Interviewer: The target is a phosphoesterase or phosphohydrolase from Alphaproteobacteria, and the site mixes aromatic rings with charged side chains. How does a small helical binder cover the greasy parts without stranding those charges away from water?

The target sequence: MNIFVTADTHFNHAGVLAMCGRPFADVAEHNEFLVQAWNATVGPRDEVWHLGDFALGGTADELGQIFRRLRGRKILVRGNHDRTKTTALGWHSVHDLARPKLGGSRWVFCHYPMRAWAGAFRGAKHCFGHTHGLLPDTAQSCDVGVDRWGYRPASLEEIRERMAATPDVPEELRLGRAMEDEGGDD

The starting minibinder: MTEEEKKIIKELDKKMEKVKKKYPNNQDAKILLSSYEKMKKNGISVKLIKKFAEWVYSQYMGNQ

The two are predicted to dock like this:
């Protein structure tokens, strides 16, 4: 079982194509490519954390058809566009913020990029979406949106490798000693 | 895969190799090249692979 993280798929969203320069002729081609790229990456018994903005527009039936084609156990961390049609899909669970232990590390998942997060001084890593690659990564935080990842989910290992290759540290660590970490324990 | 599709993949491989050689340490390029290889291995249509690969090539090589 492998674990993947993604965000900002924007299924059915015609406007995202121009907004983000996605190289697809229309929504139908966009959706089909994202489904196939997901399934080329994610196995049927794998886990995917979707950090929000799953879709914009479309009917509940259309979104349900897309969702059922996507491999793996899917967990949602809501973004600003994730309303009832999205949250009612067959997600394993739905969150606004999550702090899981995965692959021996503590993570902080939020749709929005955070300036500071619980456990940062203890090595906790933050994944986010929302800005479609506009906000830069740090050594401990990473945009996991499809615009930064070839329109596919990223593995935890790939995310760690990208962070390790990024020299800038989170703002809180760069500016000095943090306040006492909330609960230091998991 | 047809013989025409195999020929297309051969040409796309050459394009991706040029990107790899020009940008050996670029993390974004590495991710895109990895995505290209995953698509080939997992039966993605050659039409979609071509669209993706040509887009990657244009982003990194431009009008070369």
């Amino acid at each position: 079982m492998n674990i993947f993280v993604t965000a900002d798929t924007h299924f059915n969203h015609a406007g995202v194509l121009a907004m983000c320069g996605r190289p697809f002729a229309d929504v139908a081609e966009h959706n089909e490519f994202l489904v196939q790229a997901w399934n080329a990456t994610v196995g049927p018994r794998d886990e995917v954390w979707h950090l929000g903005d799953f879709a914009l527009g479309g009917t509940a039936d259309e979104l349900g058809q897309i969702f059922r084609r996507l491999r793996g156990r899917k967990i949602l961390v809501r973004g600003n566009h994730d309303r009832t049609k999205t949250t009612a899909l067959g997600w394993h669970s739905v969150h606004d913020l999550a702090r899981p232990k995965l692959g021996g590390s503590r993570w902080v998942f939020c749709h929005y990029p955070m300036r500071a997060w619980a456990g940062a001084f203890r090595g906790a890593k933050h994944c986010f979406g929302h800005t479609h690659g506009l906000l830069p990564d740090t050594a401990q935080s990473c945009d996991v949106g499809v615009d930064r990842w070839g329109y596919r989910p990223a593995s935890l290992e790939e995310i760690r490798e990208r962070m390790a290759a990024t020299p800038d540290v989170p703002e809180e660590l760069r500016l000095g000693r943090a306040m006492e970490d909330e609960g230091g324990d998991d | 895969m047809t013989e025409e599709e195999k020929k297309i993949i051969k040409e796309l491989d050459k394009k991706m190799e040029k990107v790899k050689k020009k940008y050996p340490n670029n993390q974004d390029a590495k991710i895109l090249l990895s995505s290209y290889e995953k698509m080939k291995k997992n039966g993605i249509s050659v039409k979609l692979i071509k669209k993706f690969a040509e887009w990657v090539y244009s982003q990194y090589m431009g009008n070369q």

Designer: We can compare each mutant with the incumbent, the best design so far. Every structure and every shift in binding here is computed, with no measurement to confirm it.

Interviewer: Take W55L, in the binder's third helix.

Designer: W55 rests against target P23 and Y151. The substitution is predicted to weaken binding greatly. Leucine keeps P23 but loses Y151, probably because it cannot span both as the broad indole ring does.

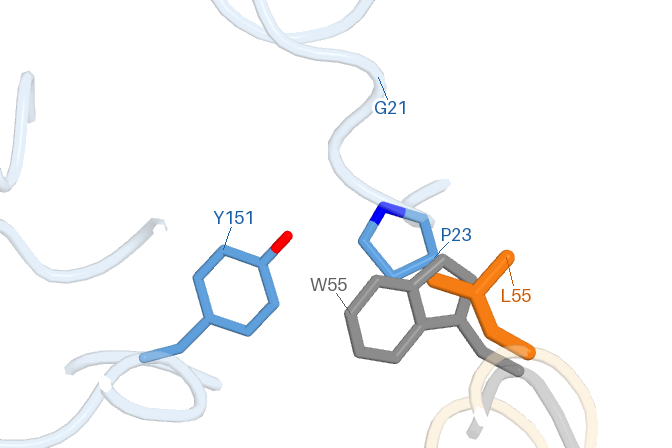
W55L near target G21, P23 and Y151, with the old side chain gray, the new one orange and target residues blue. Throughout, dashed lines are the polar contacts of just the one model drawn; the text goes by what most predictions agree on, which may be fewer bonds.

Interviewer: In the second helix, K38 lies against target R152. What about K38I?

Designer: Predicted affinity rises, making this the incumbent. Isoleucine touches target A40 as well as R152, and removing a positive charge beside an arginine plausibly helps.

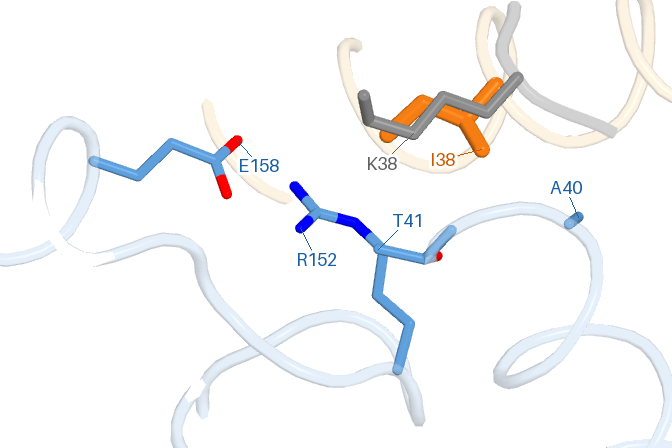
K38I beside target A40, T41, R152 and E158.

Interviewer: K51, in the third helix, touches target F24 and forms a salt bridge with E29. What does K51N do?

Designer: It is predicted to be harmless, but brings no gain and is not kept. Asparagine hardly reaches E29, while binder S34 gains a hydrogen bond to target R152, which may compensate.

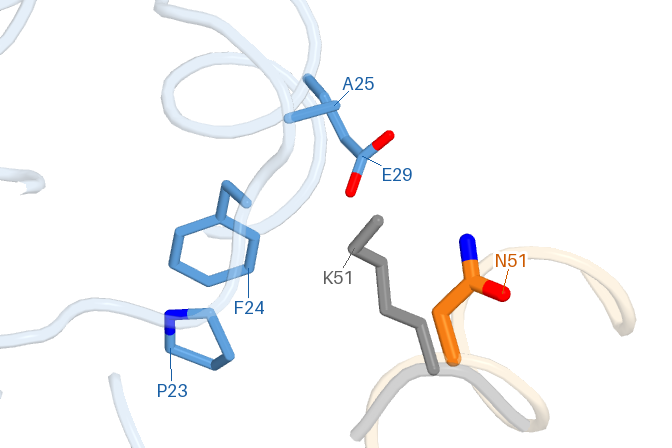
K51N with target P23, F24, A25 and E29.

Interviewer: Suppose K51R comes with S35T, replacing a second-helix serine that hydrogen-bonds to target R152.

Designer: The pair is predicted to boost binding, and both carry forward. Arginine bridges to target E29 and touches P23. Threonine keeps the R152 bond and adds one to the target's G150 backbone, while binder S34 also bonds to R152. Either substitution could be responsible.

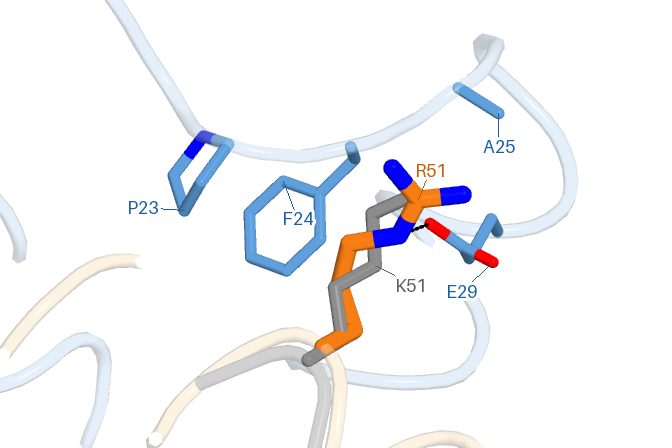
K51R with target P23, F24, A25 and E29.

Interviewer: How about D28G, L32K, I38W and I44L together?

Designer: In the second helix, D28 forms salt bridges with target R148 and R162, L32 grazes target G150, and I38 meets target A40 and R152. I44, in the following loop, contacts target Q36 and A40. This mutant comes out far behind in the prediction. It has no reliable modelled placement, so lost charge pairing and crowding are only guesses.

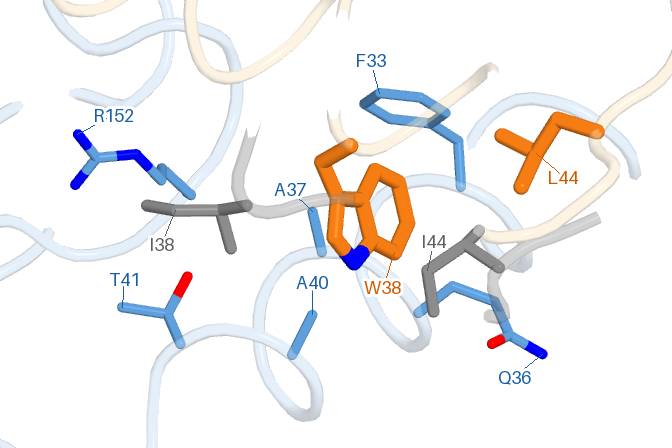
I38W and I44L near target Q36, A40 and R152.

Interviewer: And I44M with L48N?

Designer: I44 has those same partners, and L48, in the third helix, lies across target E29, E32 and F33. Predicted affinity falls sharply. Both new side chains touch target F33 and Q36, asparagine hydrogen-bonding to the latter, but the backbone of binder S45 loses its bond to Q36. The loop may sit less well.

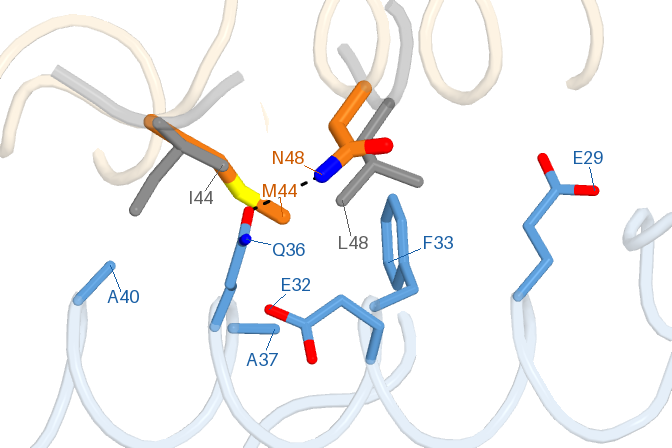
L48N and I44M among target E29, E32, F33 and Q36.

Interviewer: What happens with T35M, M39W, F52M and W55L?

Designer: T35 bonds to target G150 and R152, while M39, F52 and W55 between them cover target P23, F33, G150 and Y151. The set is predicted to be very harmful. No trustworthy bound arrangement emerges; W55L may contribute, given its showing alone.

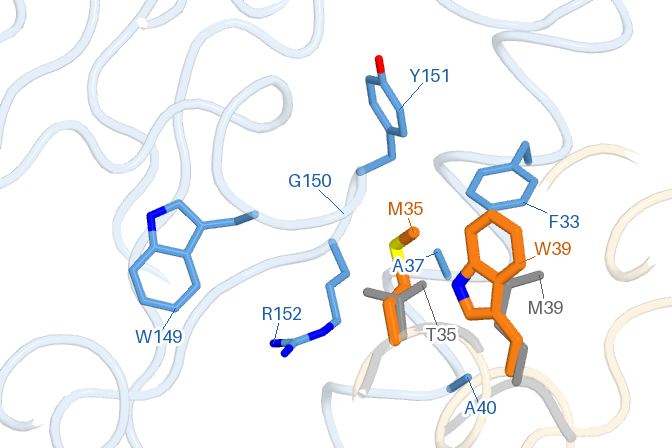
T35M and M39W laid onto the earlier design's pose, near target F33, G150 and R152.

Interviewer: Consider T35Q with F52W, where the third-helix phenylalanine contacts target F33, G150 and Y151.

Designer: They are predicted to diminish binding greatly. Glutamine keeps the bond to target G150 but loses R152, and tryptophan additionally reaches P23. Binder N42, I44 and S45 all lose contacts, suggesting that the extra bulk displaces the loop.

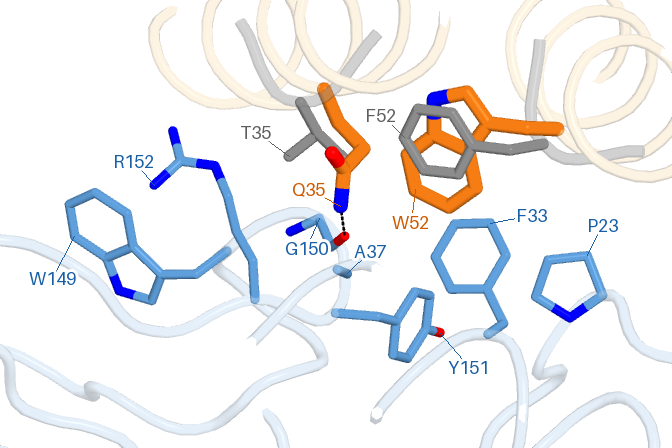
T35Q and F52W with target P23, F33, G150, Y151 and R152.

Interviewer: What of T35S, M39F, I44M and S58K?

Designer: T35 holds target G150 and R152, M39 in the second helix touches target F33, and I44 meets target Q36 and A40. S58, in the third helix, has no steady partner. The combination is predicted to strengthen binding and becomes the incumbent.

Phenylalanine covers target F33, A37 and R152, and methionine covers F33, Q36 and A37. Serine retains the R152 bond, although binder S34 loses its own, and lysine finds no lasting contact. Fuller packing around F33 is a likely reason, but no substitution is isolated.

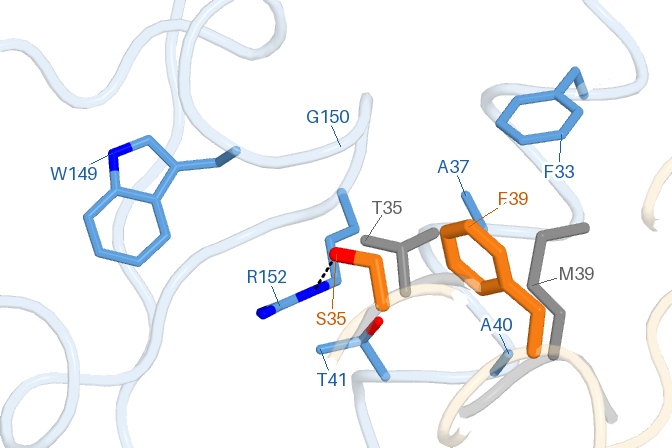
T35S and M39F beside target F33, A37, G150 and R152.

Interviewer: With S35 bonded to target R152 and F39 on that patch, how do S35E and F39Y fare?

Designer: Predicted affinity falls steeply. Glutamate forms a salt bridge with R152 and tyrosine bonds to the target's G150 backbone, yet binder Q27 leaves target A165 and binder I38 leaves R152. Fitting the new pair may disturb packing along the helix.

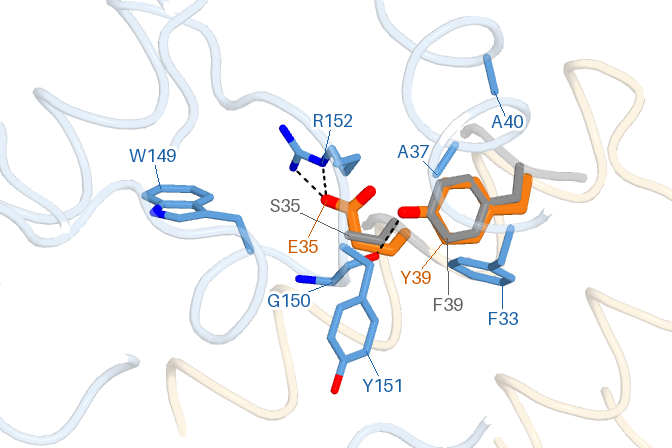
F39Y and S35E near target F33, G150 and R152.

Interviewer: M44 sits against target F33, Q36 and A37. And M44W?

Designer: It comes out far behind in the prediction. Tryptophan keeps those partners and bonds to the Q36 backbone, but binder F39, S45 and L48 each lose a contact. The rigid ring probably crowds a space that flexible methionine fits.

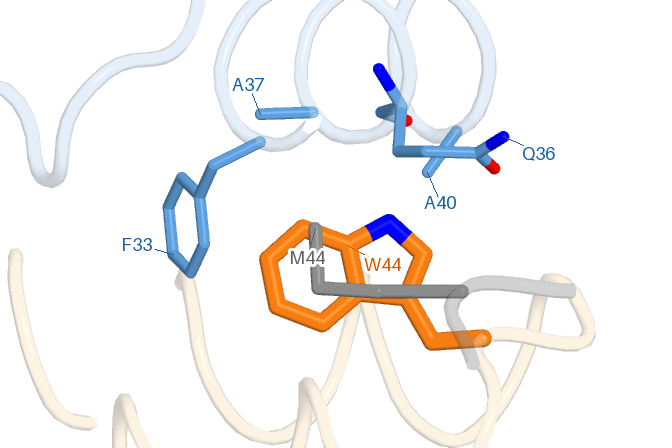
M44W against target F33, Q36, A37 and A40.

Interviewer: What if F39Y accompanies R51K?

Designer: F39 covers target F33, A37 and R152; R51 touches target P23 and pairs with E29. Predicted binding is about unchanged, so the incumbent stays. Tyrosine adds its bond to target G150, and lysine keeps the salt bridge without P23. That points toward S35E as the earlier trouble.

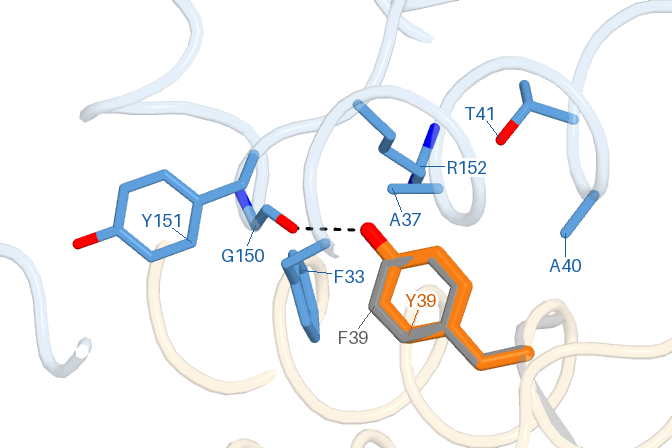
F39Y with target F33, A37, G150 and R152.

Interviewer: L48 now touches target E29, E32, F33 and Q36. How does L48N do alone?

Designer: It comes out level in the prediction and is not adopted. Asparagine touches F33 and bonds to Q36, and binder S45 gains a bond there too, perhaps offsetting lost packing. The earlier poor mutant also had M44 and N48, so the surrounding residues seem to matter.

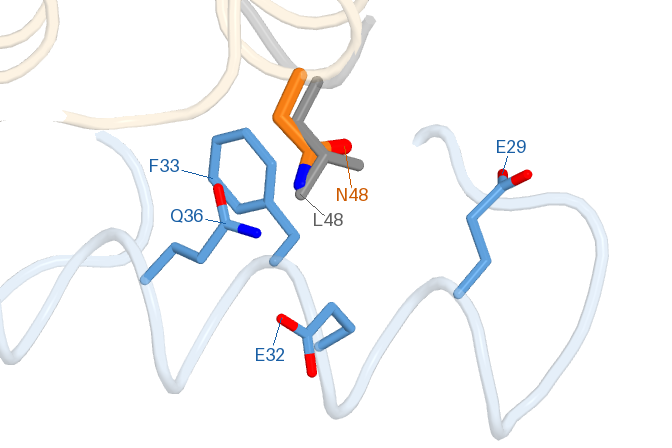
L48N beside target E29, E32, F33 and Q36.

Interviewer: Q27, in the second helix, contacts target A165. What does Q27F bring?

Designer: Predicted affinity holds steady, and glutamine stays. The ring also reaches target E161 and R162; the contacts don't explain why that earns nothing.

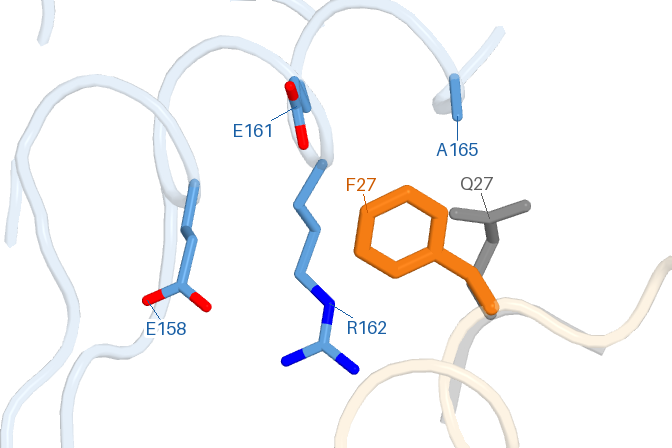
Q27F near target E158, E161, R162 and A165.

Interviewer: And S34W with I38V?

Designer: S34 only brushes target R152 and E158, while I38 meets target A40 and R152. The pair is predicted to be harmless, without displacing the incumbent. Tryptophan remains peripheral and valine loses R152, possibly balanced by binder I31 reaching target R162.

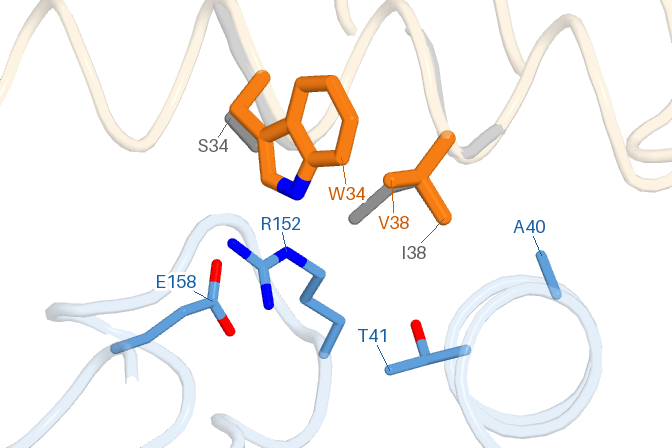
I38V and S34W with target A40, T41, R152 and E158.

Interviewer: How about Q27D, D28Q, S35P and F39Y?

Designer: Q27 touches target A165, D28 pairs with target R148 and R162, and S35 and F39 both engage target R152. This mutant is predicted to weaken binding severely. Aspartate scarcely reaches A165, glutamine turns the salt bridges into hydrogen bonds, and proline loses serine's bond, while tyrosine again bonds to target G150. Lost charge pairing or a proline-strained helix could explain it.

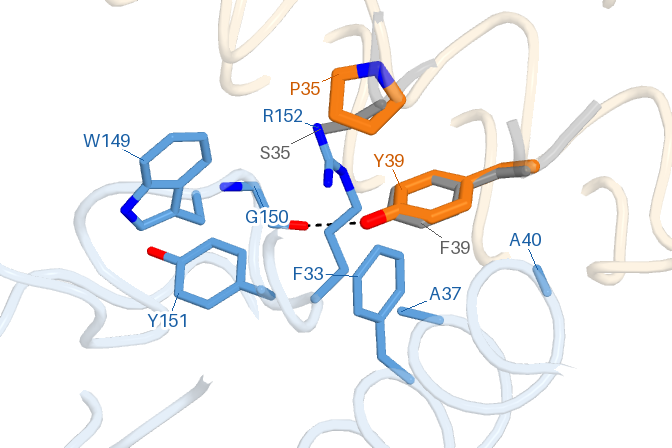
F39Y and S35P near target F33, G150 and R152.

Interviewer: Take Q27L, F39Y, R51K and Q59K.

Designer: The first three start from the contacts just described, and Q59, in the third helix, has no regular partner. The prediction shows little change, so none is kept. Leucine still meets target A165, tyrosine bonds to G150, and binder K51 pairs with target E29, while K59 stays unengaged. The main interactions seem preserved.

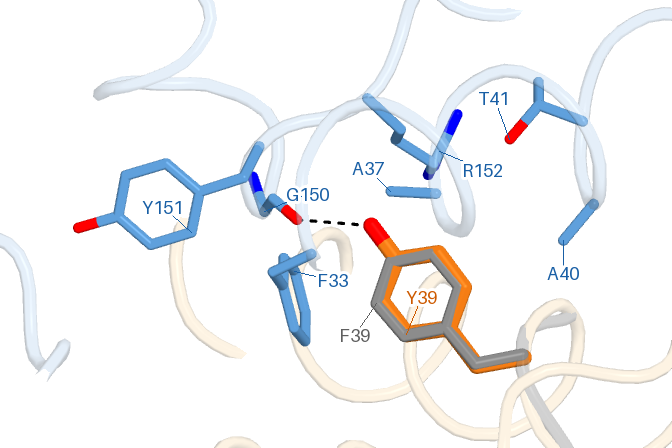
F39Y among target F33, A37, G150 and R152.

Interviewer: What about R51W, replacing the arginine at target P23 and E29?

Designer: It is predicted to diminish binding. Tryptophan contacts target P23, F24 and F33 but gives up the salt bridge, and binder I38, S45 and L48 lose contacts. Since asparagine is tolerated here in an earlier design, bulk is a likelier cause than lost charge alone.

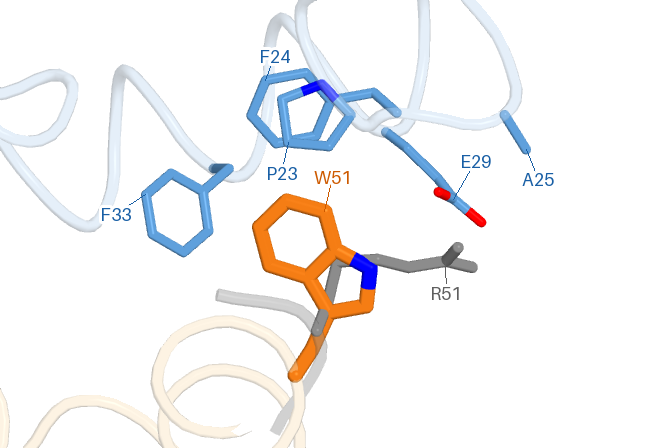
R51W with target P23, F24, E29 and F33.

Interviewer: Which design is best overall?

Designer: The incumbent carrying K38I, M39F, I44M, K51R and S58K, with position 35 back to serine. It comes out far ahead of the start in the prediction, with a confidently modelled interface.

Its sequence: MTEEEKKIIKELDKKMEKVKKKYPNNQDAKILLSSYEIFKKNGMSVKLIKRFAEWVYKQYMGNQ

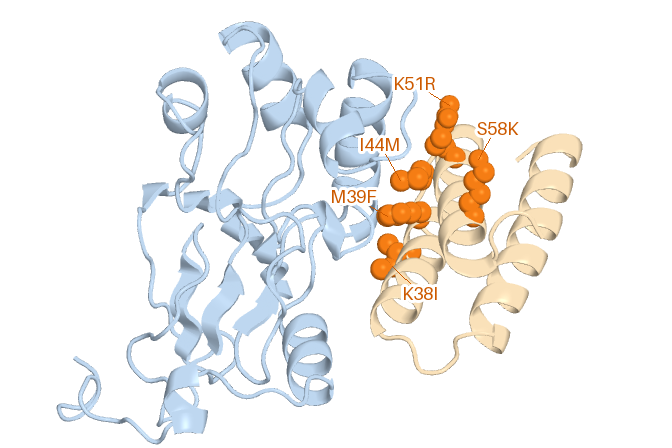
The whole final complex, target pale blue and binder pale orange, with side chains that differ from the start as orange spheres.

Interviewer: So what does this target want from a binder?

Designer: The predictions favor well-fitted hydrophobic packing: binder F39, M44 and F52 around target F33, binder W55 across target P23 and Y151, and a branched nonpolar residue at 38 beside target A40. Binder I31 covers target W149, though it is never varied.

Among polar contacts, they favor a small hydroxyl side chain at 35 for target R152, and probably aspartate at 28 for target R148 and R162, although both positions change only in combinations. Arginine or lysine at 51 suits target E29 without appearing essential, and binder positions 27, 34 and 48 allow some latitude.

They disfavor leucine at 55, tryptophan at 44 or 51, and combinations with a long side chain or proline at 35. Extra contacts from one residue seem a poor trade when its neighbors lose theirs.